Student: The target is a transglycosylase SLT domain-containing protein from Pseudomonadota: MTQKPAVGSQSAQLTTTKDTNESARLIEIRALVEANNRSKLGTDLIICQIYMESRFDAHAGAGHDARGLMQMQRQGVQQVFKYRKQKELGHMPSDAQTQAAFAEGAALHDSNAIFDEATNIGLGTEYMQYWLDTSPSIAAAYARYRGVANGIYYKKISECAERLHADPTSMQLLREMVK

The starting binder is a nanobody, numbered sequentially along its chain: QVQLVESGGALVQPGGSLRLSCAASGFTISSYAMRWYRQAPGKEREWVAAISRILGYATYEDSVKGRFTISRDDARNTVYLQMNSLKPEDTAVYYCAAQDGSRSPILVVGDSYTHWGQGTQVTVSS

In silico complex, binder last:
């Protein structure tokens, strides 16, 4: 919960079906992240990032390039497949190996599998780990991920993550982060 | 003082089954997401299965889906990996890991936030 939520008169009995469903969804998202996080980033940070990207909608971005819970773009998925190949080889892939990895990543992104919650979180956190591995700091990794140097995205999700850590079921903190 | 001990690794024929156990001491697994990894000779350690702390959501690497089942028994402080329909390519040292993502909301860093077991050898051979 934020420190001072805008609470009505009868909050406990009048908790809406939407608020109850959203709190249950946050618990589900936390479990999904715990099971599928392939980065060294904390669970609360990834939850806040998912909310920023998709508002926990597994099918966000249908018909667009950014898809699913972590809004994975085609190029991002392609980079994940290239990075997997690079780690397998122990060195940079050849041009031919890169094109094969890109084709595999594109096929996944262009299929319905990209909207599977576990798959999307796995790919998205692998993509974040790529940026962590190639950046001097977490803030720099997020700046490169966003393509924007001002740090506002990372500031928002990191502050929300600290608060959510203390209050793990609060949808109010997530709603405030995105305002 | 903190320790994870894997057991149940054995030599088994293709198509066989094994159940691995991972017993924790010095800490309680109820605060952790639990994972299994494996490492074949000459290869990088790879993720196999994970089970969330809350709701018990299980996720598997594609090559083991439908054959392997991860489970947790928080009361016994133990995690299991049931492995069915074993193939020669499942031959590896299997490790369990406890990852405490709740200790830091931003970053899970190094061995301070991840506890590893010593591994148990699984060999699938005719």

How does it sit on the target?

Tutor: Every structure and outcome here is computed by a predictive model, and none is measured. The binder's CDR2, from Ala50 to Thr59, lies along the target helix spanning Ile27 to Asn36, with binder Arg53 forming a salt bridge to target Glu34. In CDR3, Pro105, Ile106 and Val108 make backbone-to-backbone hydrogen bonds with target Leu45, Gly42 and Lys40, respectively. Nearby, Arg35 in CDR1 hydrogen-bonds to the backbone of target Asn37, and framework Trp47 rests against target Arg38.

Student: Leu55 in CDR2 touches target Ile27, Glu28 and Ala31. What does Leu55→Phe do?

Tutor: It ranks worse. The ring keeps Ile27 and Glu28 but loses Ala31, and binder Ser52 and Ile54 also lose packing against the helix. The larger, stiffer side chain probably keeps the loop from settling closely.

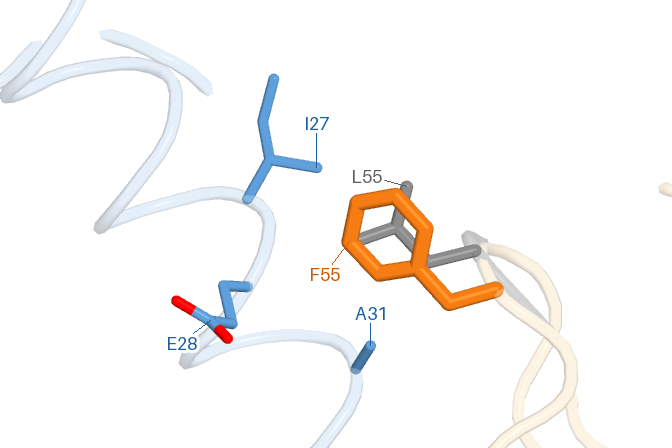
Leu55→Phe beside target Ile27, Glu28 and Ala31, with the old side chain gray, the new one orange and target residues blue. Each close-up shows one of several predicted models, with close polar atoms joined by dashes; the description keeps to bonds found in a majority of the models.

Student: Pro105 in CDR3 rests against target Asp44, Ala161, Glu162 and His165. How does Pro105→Tyr fare?

Tutor: This replacement is predicted to impair binding. The variant cannot be placed reliably, so its contacts are unknown. Proline restricts the backbone and may hold the loop in shape to pair with target Leu45.

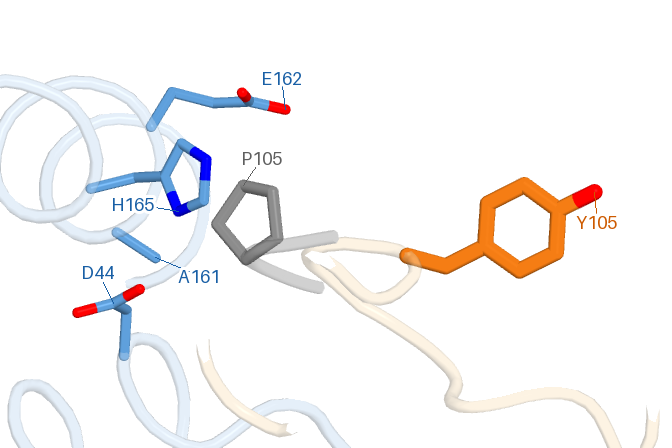
Pro105→Tyr overlaid on the baseline pose, with target Asp44, Ala161, Glu162 and His165.

Student: What about Ser52→Tyr, where the serine lies against target Ala31 and Glu34?

Tutor: It ranks far lower, and no dependable arrangement of the complex emerges. With CDR2 so close to the helix, there is plausibly no room for an aromatic ring.

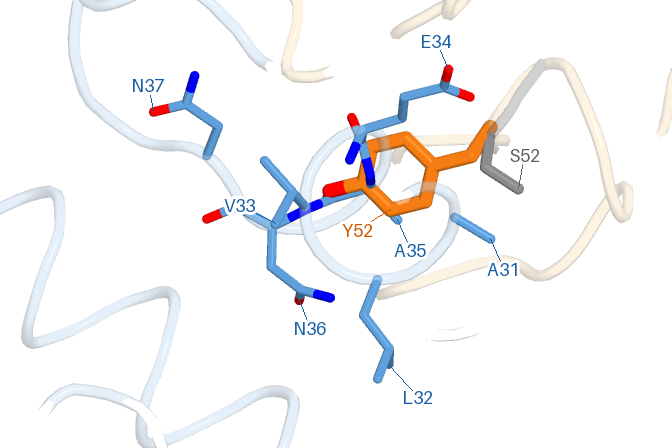
Ser52→Tyr overlaid on the baseline pose, with target residues Ala31 through Asn37.

Student: Suppose the leucine facing target Ile27, Glu28 and Ala31 becomes polar, as in Leu55→Asn?

Tutor: That is predicted to be very harmful, and the binder's placement becomes uncertain. Asparagine is a poor partner for the nonpolar Ile27 and Ala31. Taken with phenylalanine, it suggests that both the shape and the hydrophobicity of leucine matter.

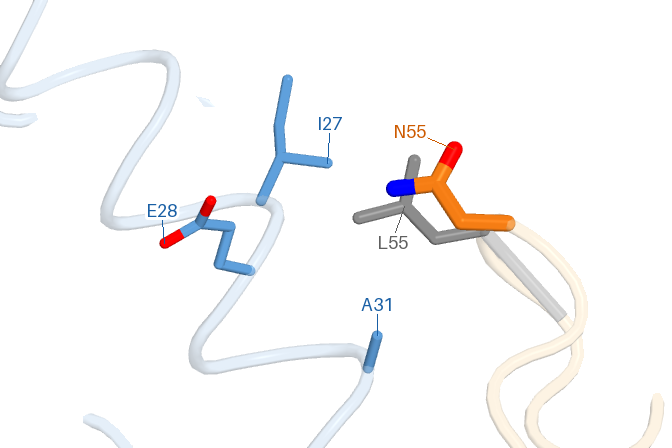
Leu55→Asn overlaid on the baseline pose, with target Ile27, Glu28 and Ala31.

Student: Ile106 in CDR3 contacts target Leu45 and Ser158, besides its backbone bond to Gly42. Does Ile106→Leu matter?

Tutor: It ranks about the same, so the starting design remains the baseline. Leucine keeps the Gly42 bond and Ser158 contact but lets go of Leu45, while binder Pro105 loses target Asp44. Those two contacts appear dispensable in this setting.

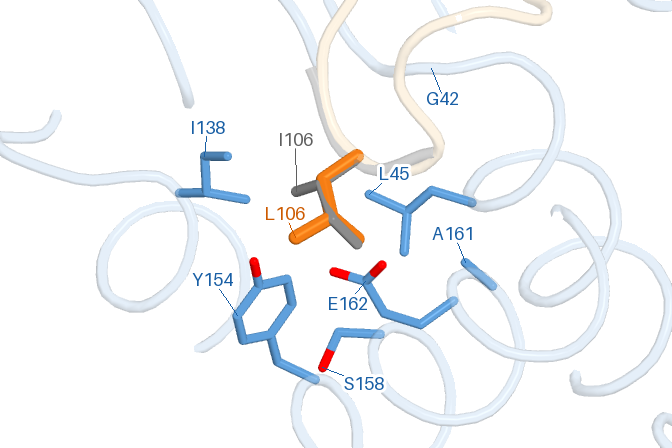
Ile106→Leu among target residues including Gly42, Leu45 and Ser158.

Student: Ala58 in CDR2 has no consistent contact with the target. What happens with Ala58→Thr?

Tutor: The variant ranks higher and becomes the baseline. Threonine only grazes target Thr2, which hardly explains the gain. Its branched side chain favors extended backbones, so it might steady this stretch of the binder.

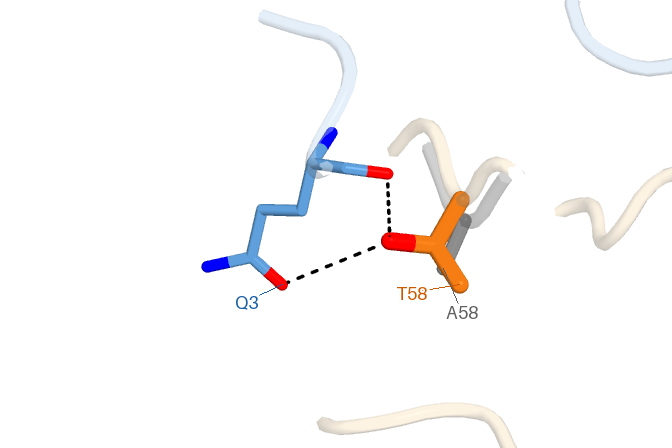
Ala58→Thr with target Gln3.

Student: Next door, binder Gly56 just brushes target Gln3. And Gly56→Ser?

Tutor: It is predicted to be helpful and joins Thr58 in the baseline. Serine has no persistent target contact, though binder Thr59 picks up packing on target Ala35, a contact also seen at the start. The effect may be indirect, since replacing glycine limits a loop's flexibility.

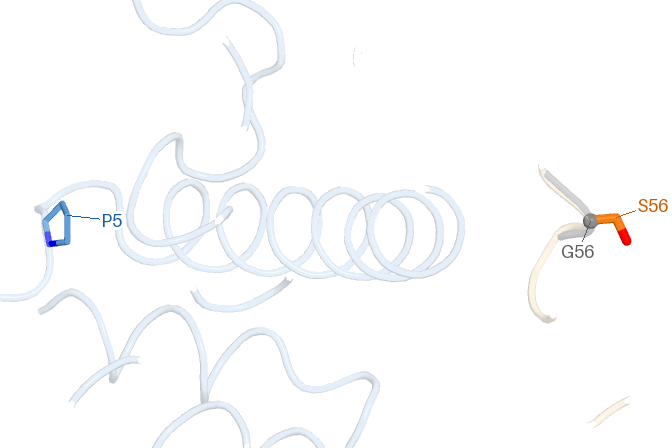
Gly56→Ser with target Pro5.

Student: Val108 in CDR3 meets target Lys40 backbone to backbone. What comes of Val108→Leu?

Tutor: The replacement is predicted to be harmless but brings no gain, so valine stays. Leucine preserves the hydrogen bond and adds packing against target Lys40, Leu41 and Gly42. Extra contact need not improve a design, and here the backbone bond may be what counts.

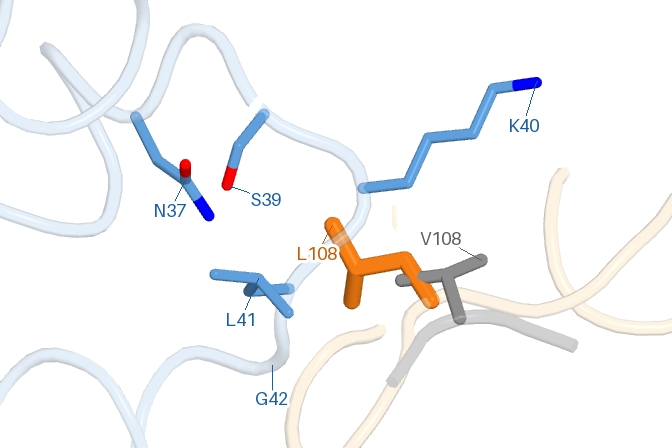
Val108→Leu near target Asn37, Ser39, Lys40, Leu41 and Gly42.

Student: Back at the serine against target Ala31 and Glu34, how does Ser52→Ala rank?

Tutor: Far worse, with no trustworthy placement of the binder. Alanine removes only the hydroxyl, so crowding cannot explain both this result and tyrosine's. The position seems to need a side chain that is both small and polar, perhaps to support the loop's shape.

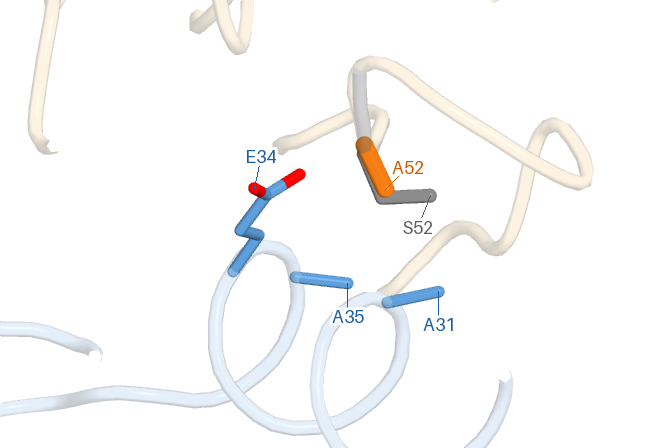
Ser52→Ala with target Ala31, Glu34 and Ala35.

Student: Gly101 in CDR3 makes only glancing contact with target Thr43 and His165. What does Gly101→Val do?

Tutor: It is predicted to improve binding and is carried forward with Ser56 and Thr58. Valine packs against target Glu34, and its backbone hydrogen-bonds to Thr43. Binder Ile54 also gains packing on Glu34, while binder Ser102 loses its backbone bond to target His165. Valine probably fills space beside the helix residue that CDR2 already grips.

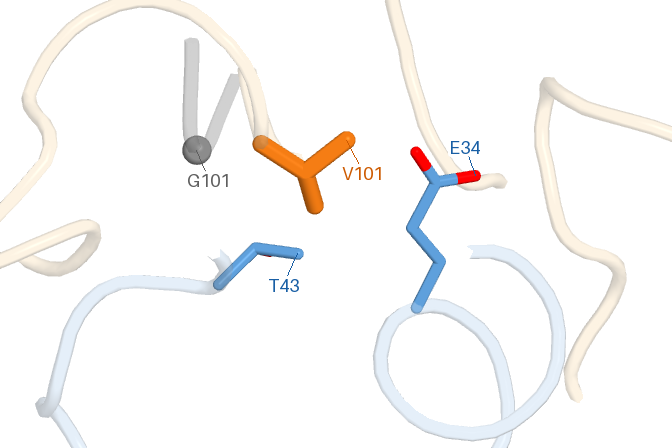
Gly101→Val with target Glu34 and Thr43.

Student: Binder Ile54 now lies against target Arg30, Ala31 and Glu34, with a backbone hydrogen bond to Glu34. What about Ile54→His?

Tutor: That ranks much lower than the baseline. Histidine merely skims Ala31 and Glu34, and the hydrogen bond is gone. A flat, polar ring apparently cannot reproduce the snug fit that positions this backbone.

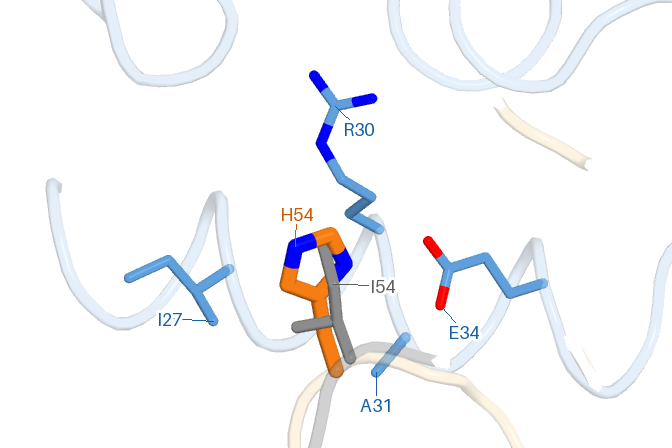
Ile54→His beside target Ile27, Arg30, Ala31 and Glu34.

Student: And Ile106→Phe, at the CDR3 position touching target Leu45 and Ser158?

Tutor: The ranking is essentially unchanged, and isoleucine stays. Phenylalanine retains Ser158 and the bond to target Gly42, trading Leu45 for target Glu162. Elsewhere, binder Ile54 loses packing on target Glu34, binder Val101 its bond to target Thr43, and binder Leu107 its contact with target Leu41. The new packing may offset these losses, or they may matter little.

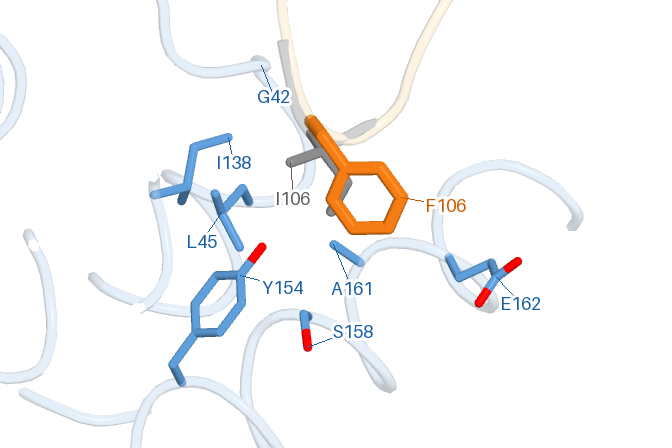
Ile106→Phe among target residues including Leu45, Ser158 and Glu162.

Student: Binder Val101 rests on target Glu34 and bonds through its backbone to target Thr43. How does Val101→His compare?

Tutor: It is predicted to impair binding severely. Histidine touches and hydrogen-bonds to Thr43, and binder Ser102 regains its bond to target His165, but neither histidine nor binder Ile54 packs against Glu34. The polar contacts seem a poor exchange for valine's compact fit.

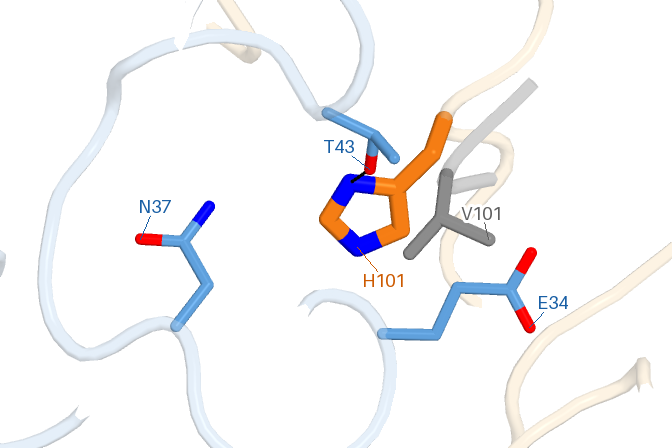
Val101→His with target Glu34, Asn37 and Thr43.

Student: What if the isoleucine against target Leu45 and Ser158 is replaced through Ile106→Tyr?

Tutor: This variant ranks far worse. Tyrosine keeps the bond to target Gly42, contacts target Ser158 and Glu162, and hydrogen-bonds to the latter. Binder Tyr57 gains a bond to target Glu28, while binder Ile54 loses packing on target Glu34. These contacts do not explain the drop. Since phenylalanine is tolerated, the hydroxyl is the likely cause, perhaps through crowding or the cost of shedding water.

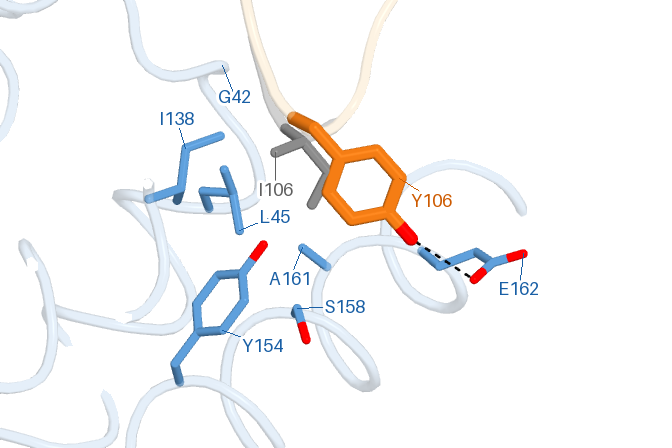
Ile106→Tyr among target residues including Gly42, Ser158 and Glu162.

Student: Returning to the valine that contacts target Glu34 and Thr43, what does Val101→Asn give?

Tutor: A lower-ranking design. Like histidine, asparagine touches and hydrogen-bonds to Thr43 and restores the bond from binder Ser102 to target His165. Again, binder positions 54 and 101 lose their packing on Glu34. The shared pattern suggests that a compact nonpolar side chain suits this spot.

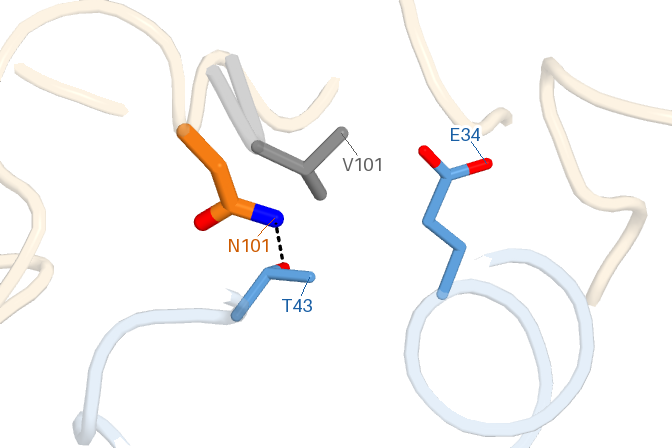
Val101→Asn with target Glu34 and Thr43.

Student: Arg53 in CDR2 engages target Glu34 through packing, a backbone hydrogen bond and the salt bridge, but also sits near the positive target Arg30. What happens with Arg53→Tyr?

Tutor: It is predicted to be highly harmful, leaving the binding arrangement unresolved. Tyrosine removes both the possible repulsion and the salt bridge, and the attraction to Glu34 is probably worth more. The change in shape could also contribute.

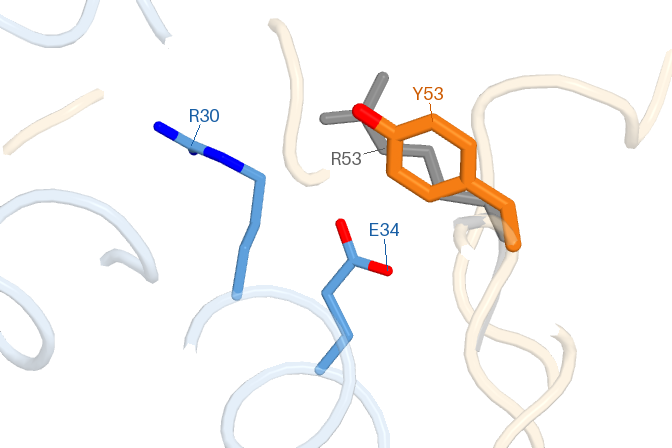
Arg53→Tyr overlaid on the baseline pose, with target Arg30 and Glu34.

Student: In this baseline, binder Pro105 bonds to the backbone of target Leu45 and touches target Ala161, Glu162 and His165. How does Pro105→Thr do?

Tutor: It ranks worse. Threonine makes no lasting target contact, and the losses spread: binder Ile106 leaves target Ser158, binder Val101 loses its bond to target Thr43, and binder Ile54 its packing on target Glu34. As with tyrosine, the loop may miss proline's rigidity.

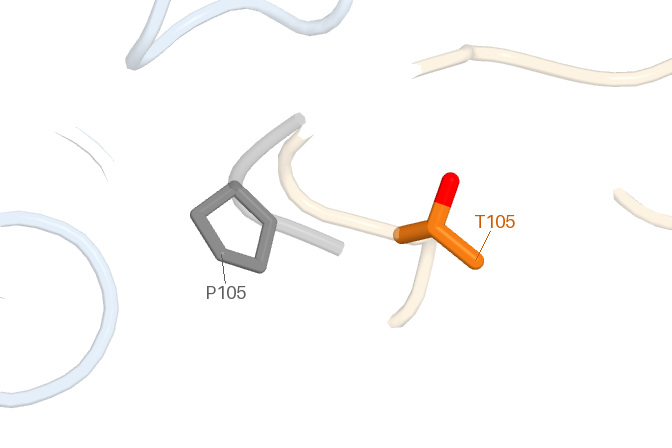
Pro105→Thr, with the baseline binder overlaid on the variant's pose.

Student: Which design is best overall?

Tutor: The one carrying Gly56→Ser/Ala58→Thr/Gly101→Val. It ranks far better than the start, and its interface is predicted with confidence.

Its sequence is: QVQLVESGGALVQPGGSLRLSCAASGFTISSYAMRWYRQAPGKEREWVAAISRILSYTTYEDSVKGRFTISRDDARNTVYLQMNSLKPEDTAVYYCAAQDVSRSPILVVGDSYTHWGQGTQVTVSS

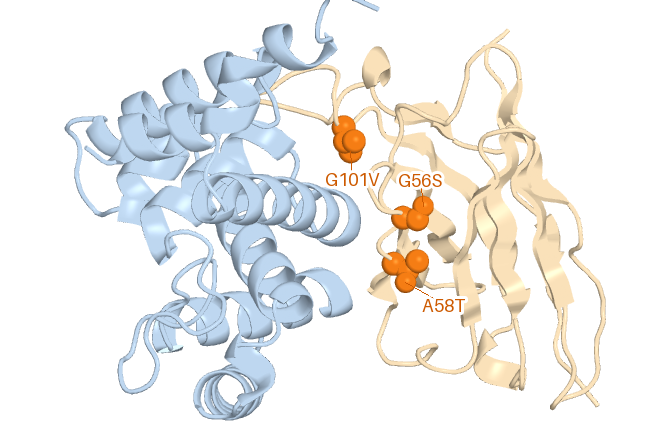
The final complex, with the target pale blue, the binder pale orange and the side chains of Ser56, Thr58 and Val101 as orange spheres.

Student: So what does this target want from a binder?

Tutor: The predictions favor a close fit around target Ala31 and Glu34. On the binder, that means small, polar Ser52, positive Arg53, aliphatic Ile54 and Leu55, and compact, nonpolar Val101. Ser56 and Thr58 are favored too, probably for indirect reasons.

They also favor CDR3 backbone pairing with target Lys40, Gly42 and Leu45, with proline at binder position 105. Binder position 106 accepts isoleucine, leucine or phenylalanine, and 108 accepts valine or leucine.

The replacements to avoid are aromatic rings at binder positions 52 to 55, alanine at 52, polar side chains at 54, 55 or 101, tyrosine at 106, and those that remove Pro105. In these predictions, an added hydrogen bond is no assurance of a better design, and side-chain fit appears to matter more.